The target was a DNA-packaging protein from Bacillota, or possibly one domain of it, with the sequence: MPILDDIKIALRISNTAFDTEINDLIAAARADLKLSGILESKVNDDTDPLIKRAITVYVKAHFGWNNPDSEKLQQSYEMLKRHLALSQEYTKAVE

The binding site was a mostly helical surface with adjoining loops, where acidic side chains lay beside aromatic and aliphatic ones. The binder was a nanobody (VHH), numbered here sequentially and not by an antibody scheme, with the starting sequence: QVQLVETGGGLVQPGGSLRLSCTASGFTFPFGKMNWVRQAPGKGLEWLSGIYWHTGLTYYADSVKGRFTISRDNAKNTLYLQMNSLQPDDTAVYFCARGFAFRGIIRPDYWGQGTQVTVSS

Predicted starting complex, target first:
Amino acid sequence: MPILDDIKIALRISNTAFDTEINDLIAAARADLKLSGILESKVNDDTDPLIKRAITVYVKAHFGWNNPDSEKLQQSYEMLKRHLALSQEYTKAVE
Amino acid sequence: QVQLVETGGGLVQPGGSLRLSCTASGFTFPFGKMNWVRQAPGKGLEWLSGIYWHTGLTYYADSVKGRFTISRDNAKNTLYLQMNSLQPDDTAVYFCARGFAFRGIIRPDYWGQGTQVTVSS
């Protein structure tokens, strides 16, 4: 299932009106993860549950949804990003 | 409590420019999307532009693309709209708004009071 569709479910959005903005936020999340040292192959792996969770939390924190937990979501994203950036699985190329 | 206050409206001649400001208070963190929306006399709401505060990603309605520029100043907690090449049909009350707003879907959670822009000879 495309990550866009999963994120739209998490945002409770059933139309395509925000697809461009959501995709841009997904790309911003991947770029932010990559800047933290996470491998490009990992940030683009939508099947990885931790990467998908990190991207989902990032988009939920930033998308213009009326969510009273937006600040907590950003904190959760930052924590996930730090854990991924310290993991050899996500930062070291495999043999 | 979140409050949004627009300033910078006024009377301007066709072809002129104005810069609107929107100062936010009651935010502890500026997450999400901020928007400019206008309402011309006797018309519905028209979304003009939006910015995702933390990322800086910007979006424009086709009707204003190339003429209007949205920007922000994080230190002043202020949103701006630079409006160039103004024409009489840009006459409207201009609102800043936080939350969902894009083209045909305008559902923000906070609105300013609005500032009048009048473009007339």

Every structure and effect reported here was computed, not measured. Each trial mutated the parent sequence, meaning the best design up to that point, and only improvements were carried forward.

Trial 1 combined Y52K in CDR2 with F100M in CDR3. Tyr52 had hydrogen-bonded to target Glu21 and contacted Leu25, His62 and Phe63, while Phe100 lay against target Phe18, Phe63, Gly64 and Trp65. Predicted binding was worse than that of the parent sequence. No reliable pose emerged, and the loss of either ring could have been responsible.

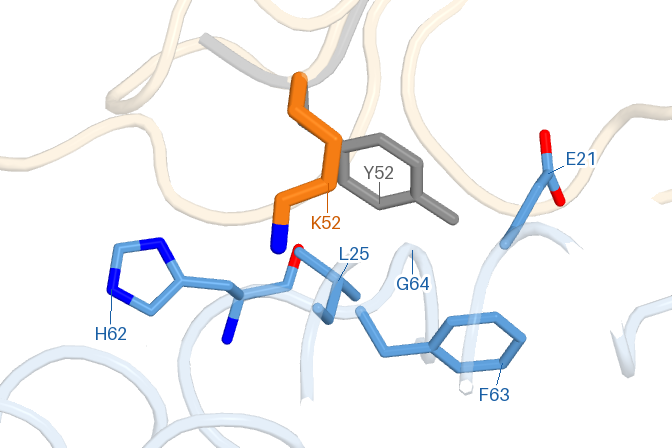
Y52K overlaid on the parent pose near target Glu21, Leu25, His62 and Phe63, with the old side chain gray, the new one orange and target residues blue. Dashes in these pictures mark polar contacts in a single prediction; the discussion ignores those that don't recur across predictions.

Trial 2 made L57I in CDR2, where leucine had rested on target Asp24 and Leu25. In silico, the mutation lowered affinity. The binding geometry was uncertain, but since both residues are hydrophobic, side-chain shape probably mattered.

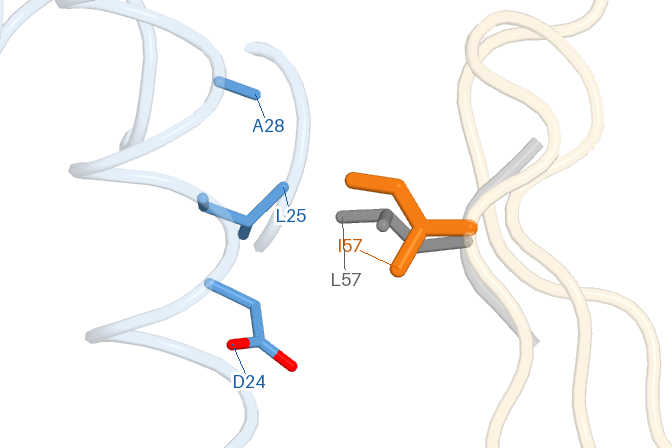
L57I beside target Asp24, Leu25 and Ala28.

Trial 3 paired G32T in CDR1 with G99T in CDR3. Gly32 had formed a backbone-to-backbone hydrogen bond with target His62, whereas Gly99 had no persistent contact. The pair disfavored binding in the model. The binder could not be placed reliably, perhaps because a branched side chain crowded or reshaped either loop.

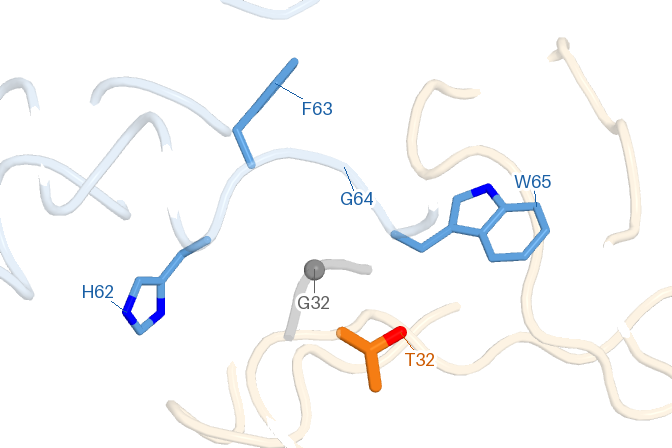
G32T beside target His62, Phe63, Gly64 and Trp65.

Trial 4 introduced Y59R in CDR2. The tyrosine had lain against target Glu21 and Asp24, hydrogen-bonding to the latter. The predicted effect on affinity was detrimental. No dependable pose resulted, and a complementary charge apparently could not substitute for the ring and its hydroxyl.

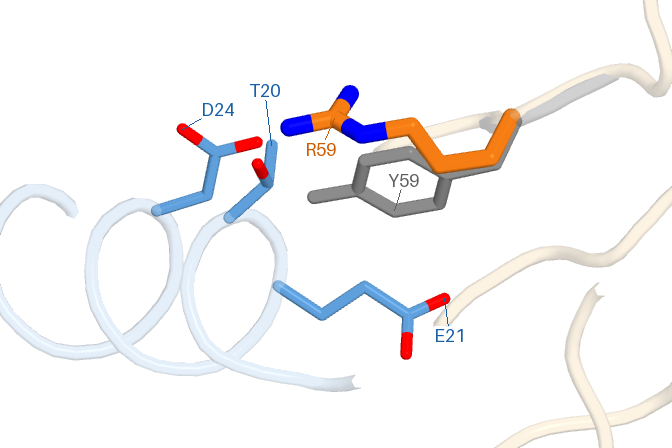
Y59R overlaid on the parent pose near target Thr20, Glu21 and Asp24.

Trial 5 tested K33R in CDR1, where lysine had formed a salt bridge with target Glu21. Modelled binding was weaker than that of the parent sequence. The arginine's contacts were uncertain, but its unchanged charge suggested that lysine's size or geometry also counted.

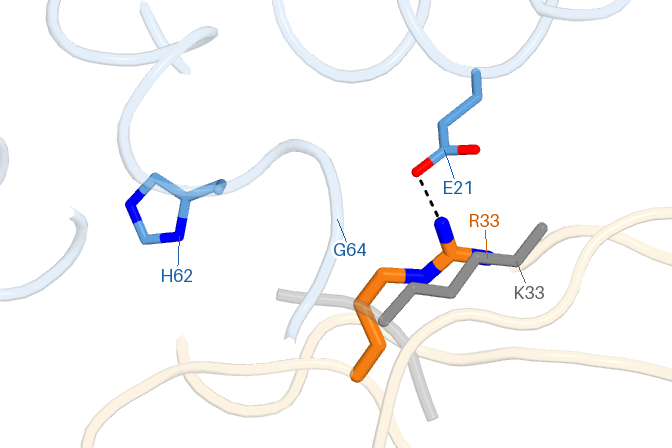
K33R beside target Glu21, His62 and Gly64.

Trial 6 combined P30G in CDR1 with T55L in CDR2. Pro30 had made no consistent contact, and Thr55 had only grazed target Leu25, Ala28, Tyr58 and His62. The pair was expected to raise affinity, and both mutations entered the parent sequence. Leu55 settled against target Tyr58 and His62, binder Phe31 gained contact with target Ala61, and Gly30 remained unengaged. Leucine plausibly covered the two rings better, although this trial did not separate the mutations.

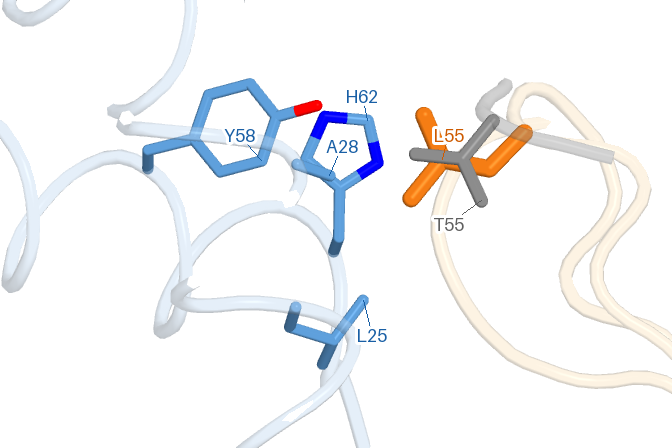
T55L beside target Leu25, Ala28, Tyr58 and His62.

Trial 7 joined K33P with F100L. Lys33 had paired with target Glu21, and Phe100 had contacted target Phe18, Phe63 and Trp65. Together the mutations strongly disfavored predicted binding. No credible pose was found. Proline removes the charge and constrains the backbone, a possible cause that this pair alone could not establish.

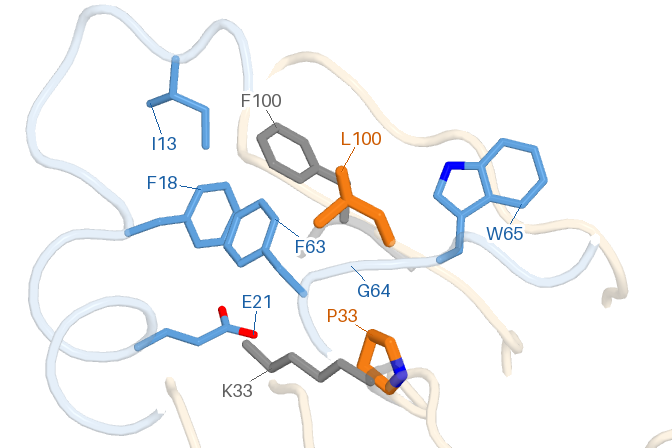
F100L and K33P near target Phe18, Glu21, Phe63 and Trp65.

Trial 8 made F102V in CDR3, where phenylalanine had rested on target Ala17 and Phe18. The computed effect on affinity was beneficial, and the mutation was retained. Valine kept both contacts, and binder Ile105 additionally reached target Ala17. The smaller side chain may have let the loop sit closer.

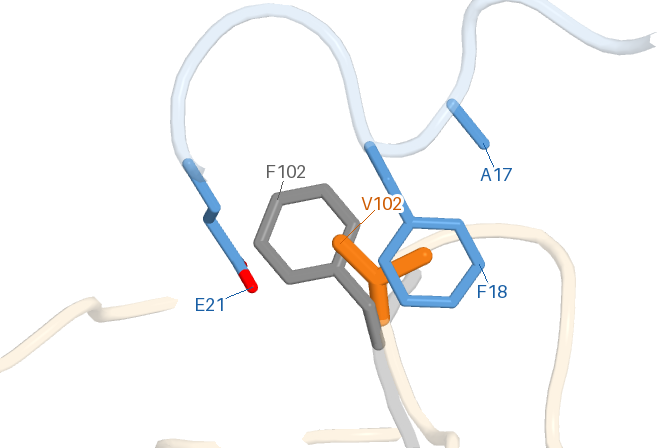
F102V beside target Ala17, Phe18 and Glu21.

Trial 9 combined Y59R with F100I. Tyr59 had engaged target Glu21 and Asp24, and Phe100 the target's aromatic patch of Phe18, Phe63 and Trp65. Predicted binding was far worse than that of the parent sequence. The pose was unresolved. Y59R had already been unfavorable alone, so isoleucine's share remained unknown.

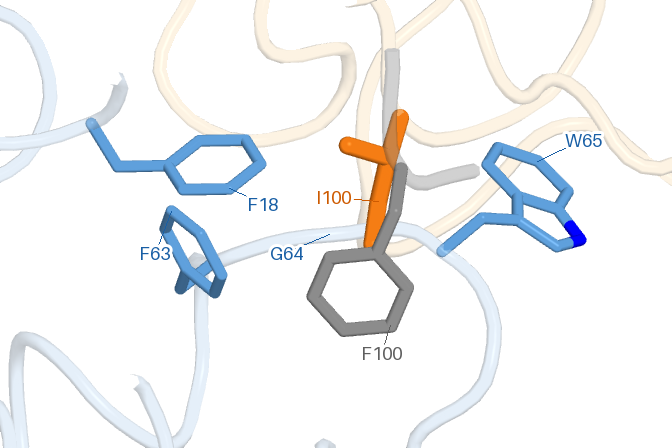
F100I beside target Phe18, Phe63, Gly64 and Trp65.

Trial 10 introduced L57E at a leucine that contacted target Asp24. In silico, the mutation lowered affinity sharply. No reliable complex was obtained, but repulsion between neighboring carboxylates was a likely cause.

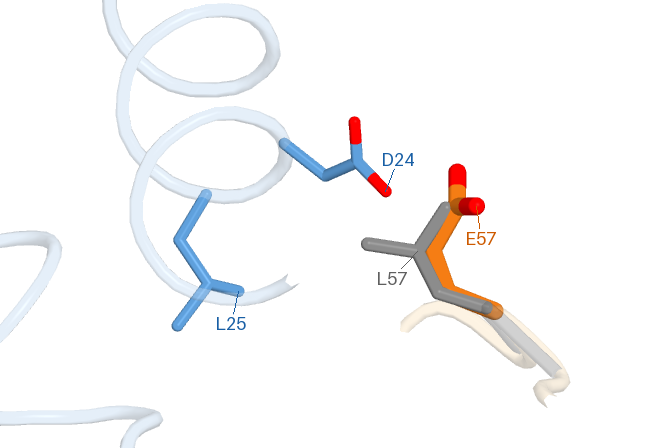
L57E overlaid on the parent pose near target Asp24 and Leu25.

Trial 11 paired G32Q with G99Q. In this parent sequence, Gly32 had lightly brushed target His62, Gly64 and Trp65, and Gly99 only target Gly64. The pair heavily disfavored binding in the model. The binder had no well-defined placement, and one or both positions may have lacked room for a side chain.

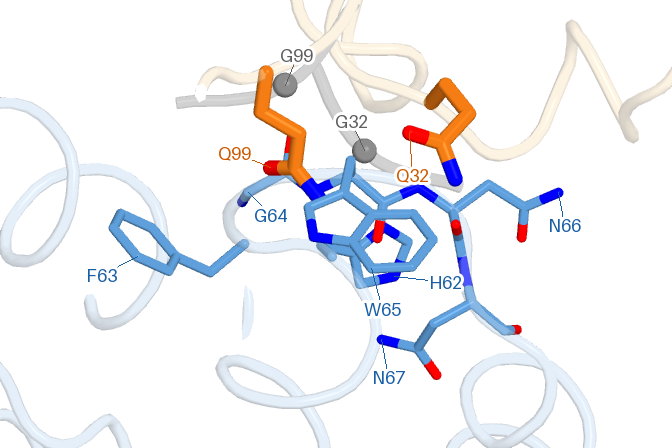
G99Q and G32Q overlaid on the parent pose near target His62, Gly64 and Trp65.

Trial 12 combined L55T with L57N. Leu55 had lain against target Tyr58 and His62, and Leu57 against target Asp24. The expected effect on affinity was strongly detrimental. Thr55 merely grazed target Ala28, Asn57 scarcely reached target Asp24, and binder Tyr59 lost its packing against that aspartate. The smaller polar residues appeared to loosen the fit of CDR2.

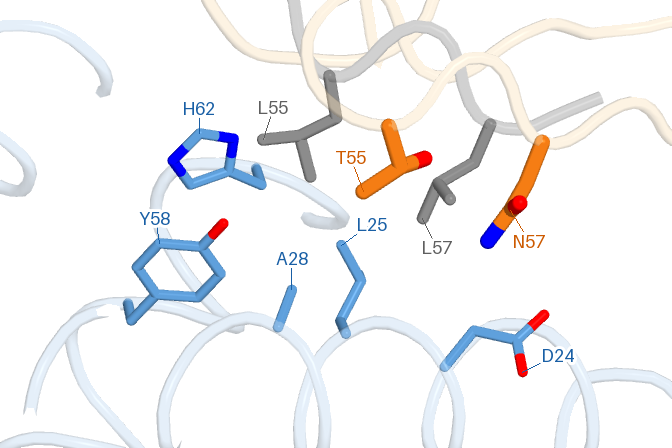
L55T and L57N near target Asp24, Ala28, Tyr58 and His62.

Trial 13 tested K33Y at the lysine paired with target Glu21. Modelled binding was much weaker than that of the parent sequence. No trustworthy pose emerged. A bulky neutral ring cannot form the salt bridge, which probably contributed.

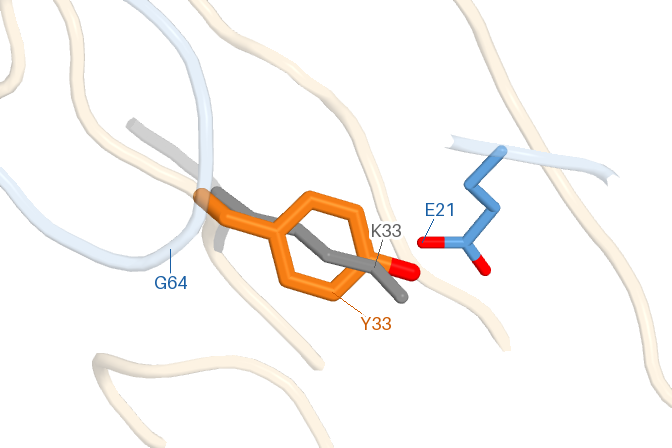
K33Y overlaid on the parent pose near target Glu21 and Gly64.

Trial 14 made G32N alone, at the glycine bordering target His62, Gly64 and Trp65. The mutation was predicted to lower affinity greatly. Although the new contacts were unresolved, the result suggested that this position needed glycine's small size or backbone freedom.

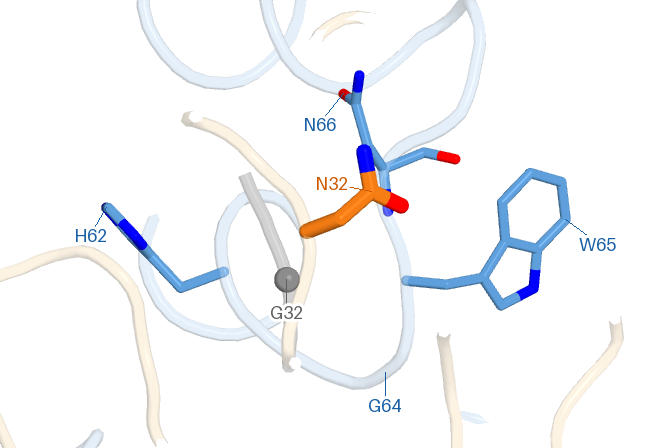
G32N overlaid on the parent pose near target His62, Gly64, Trp65 and Asn66.

Trial 15 joined Y52H with R98V in CDR3. Tyr52 had hydrogen-bonded to target Glu21 amid Leu25, His62 and Phe63, and Arg98 had leaned on target Trp65. The pair strongly disfavored computed binding. The pose was uncertain, and either histidine's shorter reach or the loss of arginine against the indole ring could have been responsible.

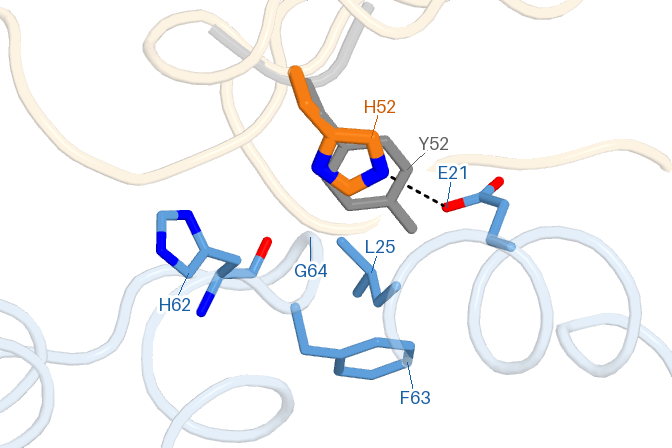
Y52H beside target Glu21, Leu25, His62 and Phe63.

Trial 16 applied L55T alone to the leucine contacting target Tyr58 and His62. The predicted effect on affinity was detrimental. Threonine only skimmed those residues and target Leu25, although binder His54 gained contact with target His62. This supported a contribution from leucine in trial 6, and the larger loss in trial 12 implied an added cost from L57N.

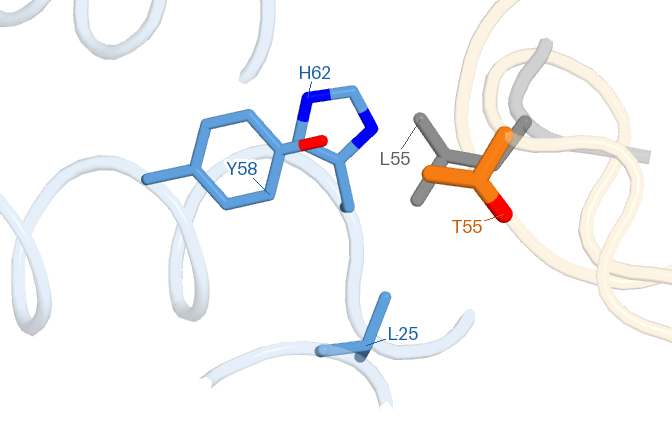
L55T beside target Leu25, Tyr58 and His62.

Trial 17 combined F100L with V102T. Phe100 had contacted target Phe18, Phe63 and Trp65, and Val102 target Ala17 and Phe18. Predicted binding was better than that of the parent sequence, and both mutations were kept. Leu100 retained target Phe18 and Phe63 while exchanging Trp65 for Ile13. Thr102 preserved valine's contacts and added a hydrogen bond to target Glu21, while binder Tyr52 lost contact with target His62. The new hydroxyl, the leucine's fit or both may have helped. The tolerance of Leu100 here also pointed to K33P as the main liability in trial 7.

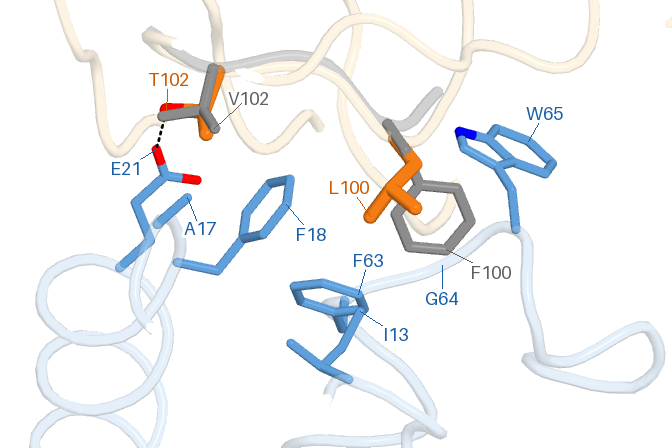
F100L and V102T near target Ile13, Ala17, Phe18, Glu21 and Phe63.

The best design overall carried P30G, T55L, F100L and F102T. It ranked far above the starting sequence in predicted binding, had a confidently modelled interface, and read: QVQLVETGGGLVQPGGSLRLSCTASGFTFGFGKMNWVRQAPGKGLEWLSGIYWHLGLTYYADSVKGRFTISRDNAKNTLYLQMNSLQPDDTAVYFCARGLATRGIIRPDYWGQGTQVTVSS

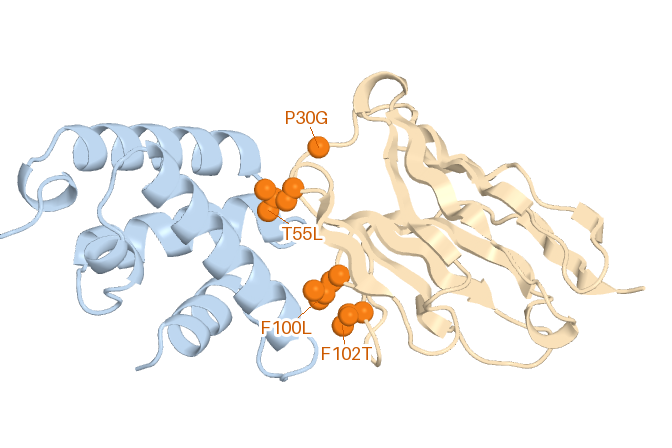
The whole final complex, with the target pale blue, the binder pale orange and side chains that differ from the start as orange spheres.

Taken together, the predictions favored a binder that surrounded target Glu21 with polar partners: lysine at position 33 for a salt bridge, and the hydroxyls of Tyr52 and Thr102 for hydrogen bonds. Target Asp24 was best served by binder Tyr59 and Leu57. Hydrophobic contacts flanked this center, with Leu55 on target Tyr58 and His62, Leu100 on target Ile13, Phe18 and Phe63, and a compact residue at binder position 102 over target Ala17 and Phe18. The modelled interface also placed binder Phe31 against target Ala61, His62, Ser70, Glu71 and Gln74, binder Ile105 near target Phe18, and binder Arg98 and Asp109 on target Trp65, although none of these was mutated alone.

The predictions favored keeping glycine at binder position 32, and possibly at 99, which was only changed alongside it. They argued against replacing Lys33, even with arginine, and against arginine at 59, threonine at 55, and acidic, small polar or beta-branched residues at 57. On this surface, matching charge or hydrophobicity appeared insufficient unless the side chain's shape also fitted.